Designing a nanobody against a HicA family toxin

The target was a type II toxin-antitoxin system HicA family toxin from a Planctomycetota bacterium.

Target sequence: MSKGRGIPSLKLRSILKVLTAAGFIPLRTRGSHTFFHHPDCRRLTVSLHPSAEAGPPIVKKIIRDAGLTEAQFLELL

Starting nanobody, numbered sequentially along the chain: QVQLQESGGGLVQAGGSLRLSCAASGTLYGVLADGWYRQAPGKEREFVAAITSNGKPYYADSVKGRFTISRDNAKNTVYLQMNSLKPEDTAVYYCAVLDIDGKSDDFTLYWGQGTQVTVSS

All structures and effects on binding described here were computed rather than measured, and they may be mistaken.

The first variant carried Leu98Phe in the binder's CDR3, which was predicted to be advantageous. Leucine had touched only the target's Pro26, whereas phenylalanine also reached Leu16 and Thr20 on a target helix. The binder's Leu32 gained contact with Thr20 too. The larger ring probably filled nonpolar space between helix and strand that leucine had left open. This variant became the parent, the design on which further edits were made.

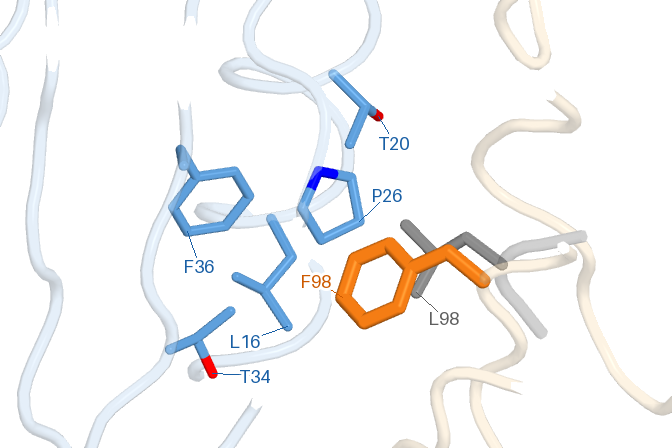
Leu98Phe beside target Leu16, Thr20, Pro26, Thr34 and Phe36, with the old side chain gray, the new one orange and target residues blue. These views use one predicted model apiece and draw its polar contacts as dashes; the text goes by what most predictions agree on, which may be fewer bonds.

Ala50Leu and Thr52Leu, made together in CDR2, were predicted to be damaging. Position 50 still lay against the target's Ile25, but position 52 moved from Thr20 to Ala21. Although CDR3 picked up contacts with target Arg13, the binder's Tyr58 lost its hydrogen bond to the Ala21 backbone and its Leu32 left Leu16. The added bulk may have displaced a close-fitting surface, and neither leucine was kept.

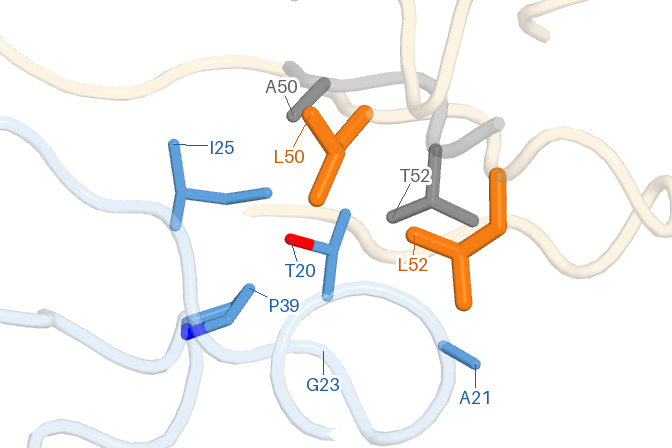
Ala50Leu and Thr52Leu with target Thr20, Ala21, Gly23, Ile25 and Pro39.

Phe107Pro in CDR3 was predicted to be advantageous and was carried forward. Proline retained the phenylalanine's contacts with target Leu12 and Leu16 while giving up Thr29 and Thr34. The binder's Phe98 now reached Thr34, and its Asp106 met Pro50. A compact nonpolar ring may have left more room for Phe98, and proline's restricted backbone may also have steadied the loop.

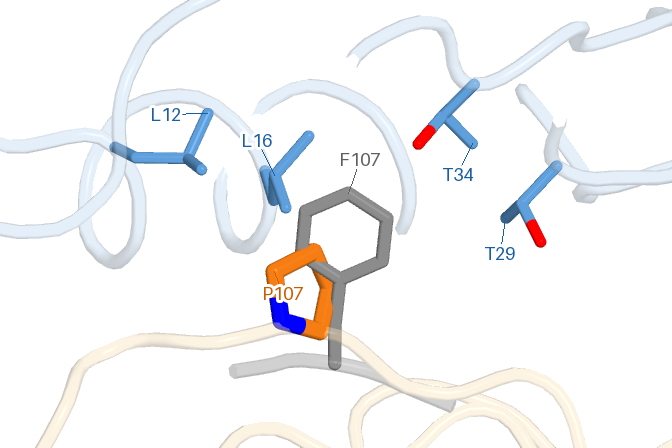
Phe107Pro with target Leu12, Leu16, Thr29 and Thr34.

The CDR3 edit Asp105Glu was predicted to be tolerated, with no real change. Aspartate had formed a salt bridge with the target's Arg13, while the longer glutamate only grazed Ser51. Since losing the bridge made so little difference, it probably contributed little, as is common for charge pairs exposed to water. The parent kept its aspartate.

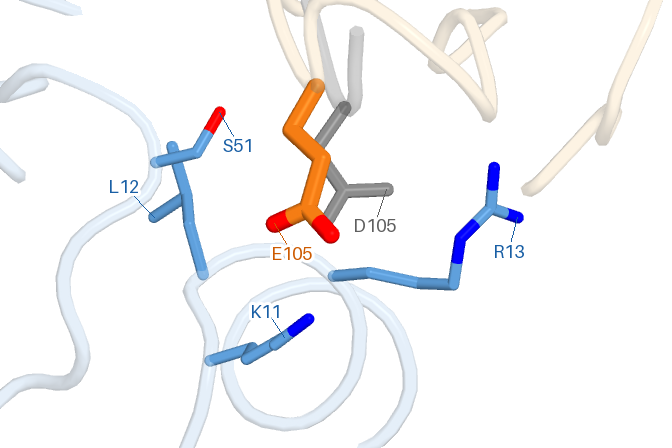
Asp105Glu with target Lys11, Leu12, Arg13 and Ser51.

Combining Thr52Glu in CDR2 with Pro107Asp in CDR3 was predicted to be severely damaging. The variant could not be placed reliably on the target, so its contacts were unknown. In the parent, Thr52 rested on target Thr20, and Pro107 on Leu12 and Leu16. Burying a carboxylate without a partner is costly, which could explain trouble at either site. Both edits were dropped.

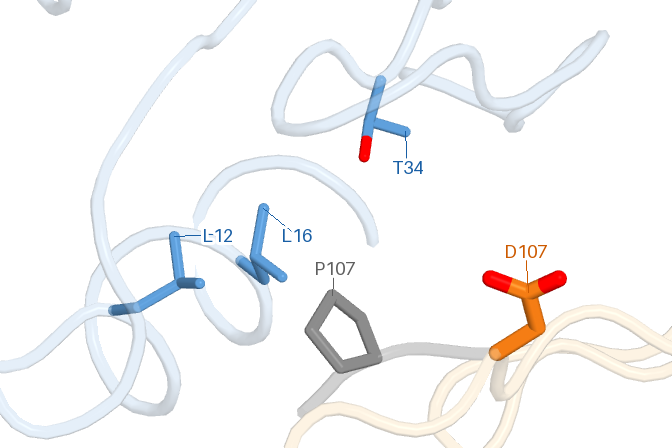
Pro107Asp near target Leu12, Leu16 and Thr34, with the variant laid onto the parent's pose.

The next variant paired Thr52Val in CDR2 with Ile100Phe in CDR3 and was predicted to be advantageous. Valine, similar in shape to threonine but lacking the hydroxyl, stayed on target Thr20. Phenylalanine preserved the packing and backbone hydrogen bond that isoleucine had made with Arg13, and extended to Leu12, Leu16 and Pro50. The binder's Gly30 also gained a backbone hydrogen bond to Arg13, while its Leu32 left Thr20 and its Asp106 left Pro50. Broader nonpolar coverage was a plausible cause, though the edits were not tested separately. Both entered the parent.

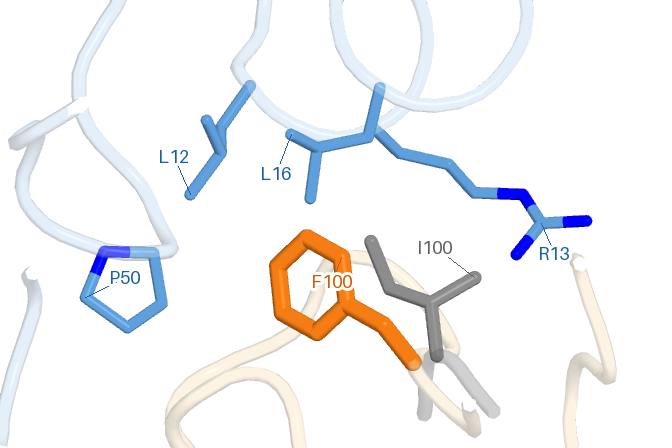
Ile100Phe with target Leu12, Arg13, Leu16 and Pro50.

Phe98Leu with Asp106Gln, both in CDR3, was predicted to be damaging. Phe98 had by now spanned target Leu16, Thr20, Pro26, Thr34 and Phe36, and leucine held only Pro26. The binder's Phe100 also lost Leu16. Glutamine kept the aspartate's contact with target Gly31 and added Pro50. The result agreed with the earlier gain from a ring at position 98, although glutamine's share was unknown. The parent stood.

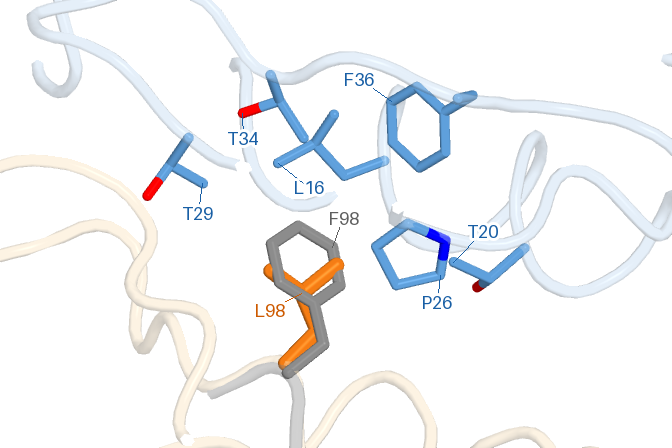
Phe98Leu with target Leu16, Thr20, Pro26, Thr29, Thr34 and Phe36.

On its own, Gly102Leu in CDR3 was predicted to be strongly damaging and was discarded. Glycine had only brushed target Arg13 and Pro50. Leucine packed against Arg13, but the binder's Gly30 and Phe100 both lost their backbone hydrogen bonds to that residue, and Phe100 left Pro50. The loop may have needed glycine's flexibility, or the new side chain may have crowded the arginine.

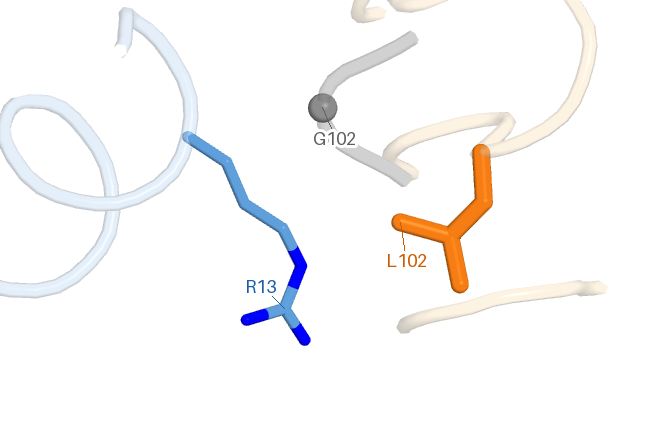
Gly102Leu beside target Arg13, with the parent laid onto the variant's pose.

Gly30Asp in CDR1 together with Pro107Ile in CDR3 was predicted to be damaging. Aspartate replaced glycine's backbone hydrogen bond to target Arg13 with salt bridges to Arg13 and Lys17. Isoleucine kept Leu16 but traded Leu12 for Pro26 and Thr29. The binder's Phe98 shifted from Leu16 toward Ile25, and in the framework Tyr37 lost its hydrogen bond to the Pro26 backbone and Phe47 left Ile25. The new charge pairs apparently did not make up for the disturbed fit, and neither edit was retained.

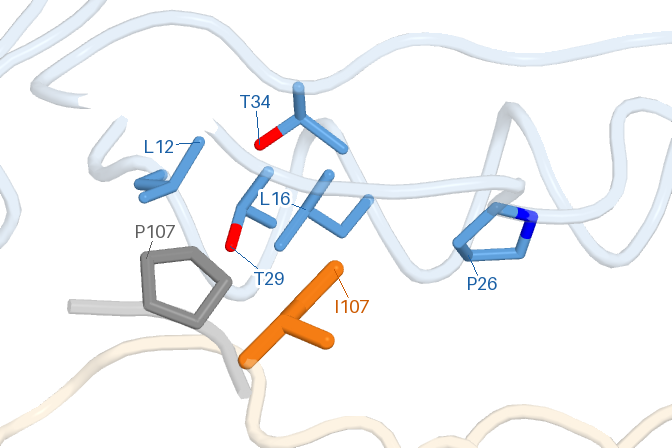
Pro107Ile with target Leu12, Leu16, Pro26, Thr29 and Thr34.

Asp105Glu, tried again on the current parent, was predicted to be tolerated and essentially neutral. Here both aspartate and glutamate merely skimmed the target's Pro50, suggesting a position at the rim where side-chain length mattered little. The parent was unchanged.

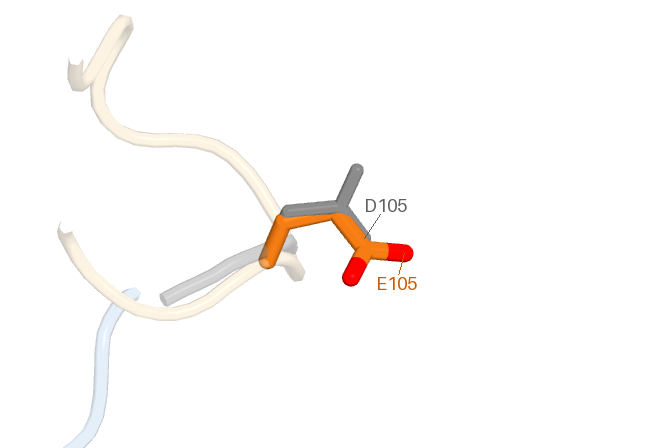
Asp105Glu, with no target residue near enough to be drawn.

When Ala33Val in CDR1 accompanied Asp105Glu, the variant was predicted to be advantageous. Alanine had hardly reached target Thr20, whereas valine packed against Thr20, Ile25 and Pro26. Position 105 remained at the edge of Pro50. Because Asp105Glu alone had been neutral on the same parent, the gain most likely came from valine filling a small nonpolar gap. Both edits were carried forward.

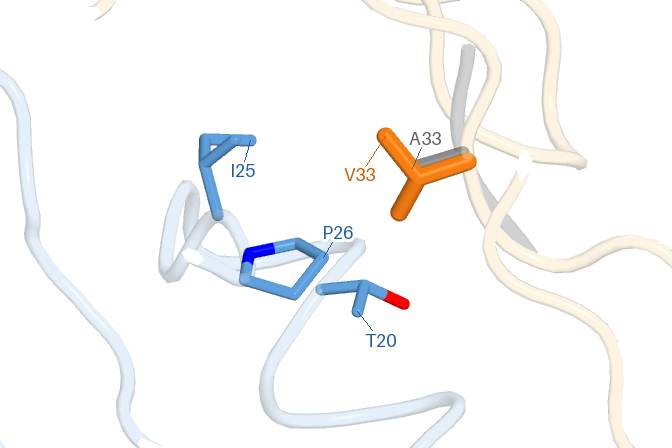
Ala33Val with target Thr20, Ile25 and Pro26.

A variant with Leu32Thr in CDR1 and Lys103Tyr in CDR3 was predicted to be highly damaging. Leu32 had covered target Leu16 and Lys17, but the shorter, more polar threonine made no lasting contact. Tyrosine, replacing a lysine that lay loosely near Pro50 and Ser51, packed on Arg13 and made a backbone hydrogen bond to Ser51. Despite other small gains, the binder's Phe98 left Thr20, Pro107 left Leu16, and Phe100 lost its hydrogen bond to Arg13. Weaker packing along the helix was a likely cause, though either edit could have contributed. Neither was kept.

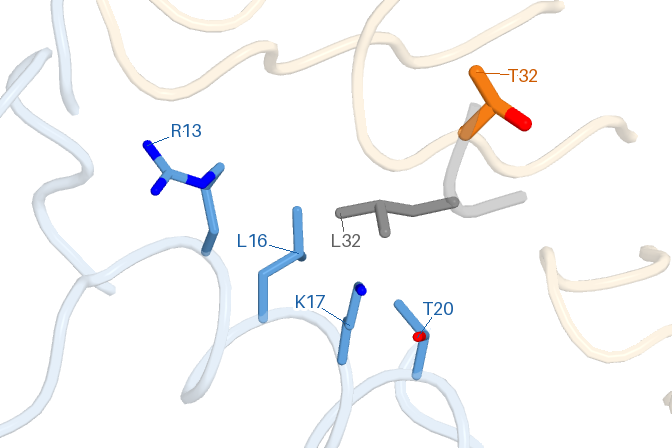
Leu32Thr with target Arg13, Leu16, Lys17 and Thr20.

Ser53Gln in CDR2 and Ser104Thr in CDR3 were together predicted to be advantageous, and both joined the parent. Before and after, these positions made only glancing contact with target Lys17 and Pro50, respectively. Elsewhere, the binder's Tyr29 gained a backbone hydrogen bond to Arg13, Tyr58 reached Ile25, and Glu105 settled on Pro50. Its Phe100 meanwhile lost Leu12, Pro50 and the hydrogen bond to Arg13. These mixed changes did not clearly explain the gain.

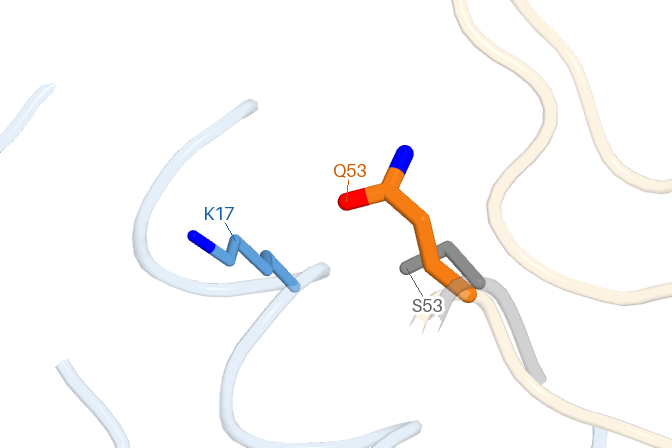
Ser53Gln beside target Lys17.

Ala50Ser in CDR2 plus Pro107Asp in CDR3 was predicted to be very damaging. Serine drew back from target Ile25, and aspartate abandoned Leu12 and Leu16 to lie loosely near Thr29. The binder's Tyr58 also left Ile25 and its Tyr29 lost the hydrogen bond to Arg13, although a few contacts formed elsewhere. Both edits put polar groups against nonpolar surface, which probably accounted for the loss. Pro107Asp had now appeared twice in poor variants, but never alone. The parent was retained.

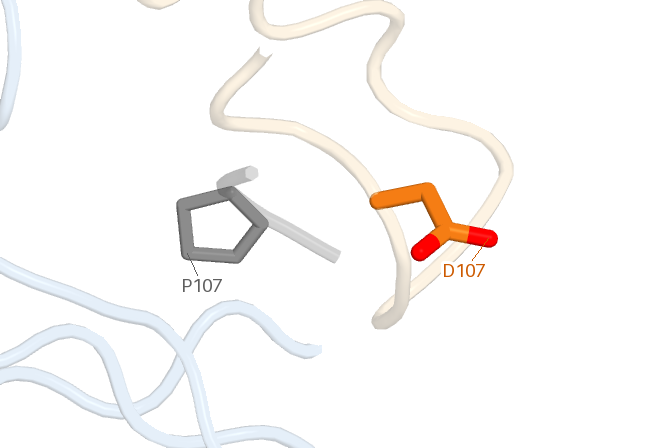
Pro107Asp, with the parent laid onto the variant's pose and no target residue near enough to be drawn.

Val33Ala in CDR1 with Phe98Trp in CDR3 was predicted to be severely damaging. Alanine gave up valine's hold on target Thr20 and Pro26. Tryptophan kept the phenylalanine's partners except Thr29, so its extra bulk reached nothing new. The binder's Tyr29 lost its hydrogen bond to Arg13, and Tyr58 left Ile25. Reopening the gap at position 33 probably hurt, and the larger ring may have added strain. Both edits were set aside.

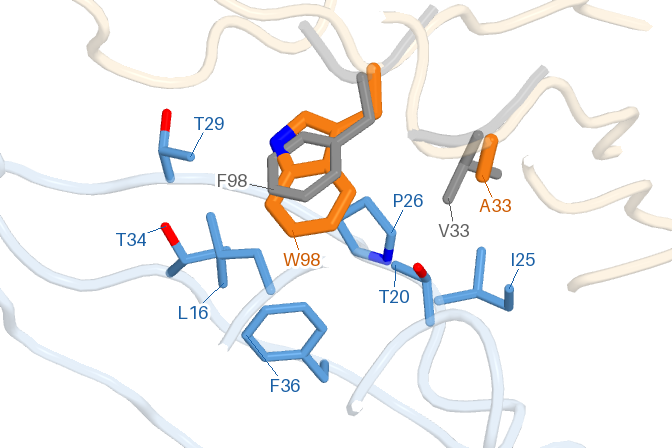
Val33Ala and Phe98Trp with target Leu16, Thr20, Ile25, Pro26, Thr29, Thr34 and Phe36.

Tyr58Leu in CDR2 combined with Phe98Asn in CDR3 was predicted to be strongly damaging, and no dependable pose emerged. In the parent, Tyr58 hydrogen-bonded to the backbone of target Ala21 and Gly23 and lay against Ala22, Gly23, Ile25 and Pro39. A leucine side chain could not make such bonds, and asparagine was too small and polar to replace the broad packing of Phe98. Either loss might have sufficed, and the parent stayed as it was.

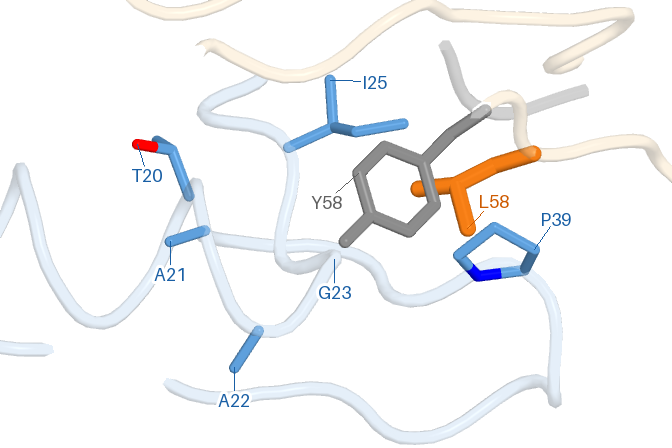
Tyr58Leu with target Thr20, Ala21, Ala22, Gly23, Ile25 and Pro39.

The best design overall carried Ala33Val, Thr52Val, Ser53Gln, Leu98Phe, Ile100Phe, Ser104Thr, Asp105Glu and Phe107Pro. It was predicted to be far better than the starting nanobody, and its interface was modelled with confidence.

Final sequence: QVQLQESGGGLVQAGGSLRLSCAASGTLYGVLVDGWYRQAPGKEREFVAAIVQNGKPYYADSVKGRFTISRDNAKNTVYLQMNSLKPEDTAVYYCAVFDFDGKTEDPTLYWGQGTQVTVSS

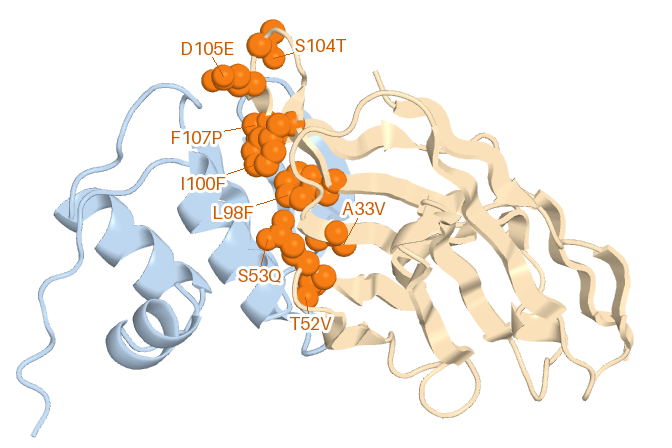
The final complex, with the target pale blue, the binder pale orange and side chains that differ from the start as orange spheres.

The predictions favored closely fitted nonpolar coverage of the target's helix from Leu12 to Thr20 and the neighboring strands around Ile25, Pro26 and Phe36. On the binder, this meant phenylalanine at 98 to span helix and strands, valine at 33 beside Thr20 and Pro26, and compact proline at 107 against Leu12 and Leu16. The favored design also had Leu32 and Phe100 on the helix, small Ala50 and Val52 against Ile25 and Thr20, and glycine at 102. Hydrogen bonds from the binder's Tyr58 and Tyr37 to the target backbone, and from its Tyr29 backbone to Arg13, completed the fit, while position 105 accepted either acidic residue.

The predictions argued against leucine at 102 and, from paired edits only, against extra bulk or polarity at 50 and 52, polar residues at 32 and 107, and replacing Tyr58 or Phe98. Salt bridges to the target's Arg13 and Lys17 showed no clear benefit, and were not worth trading for well-fitted nonpolar contact.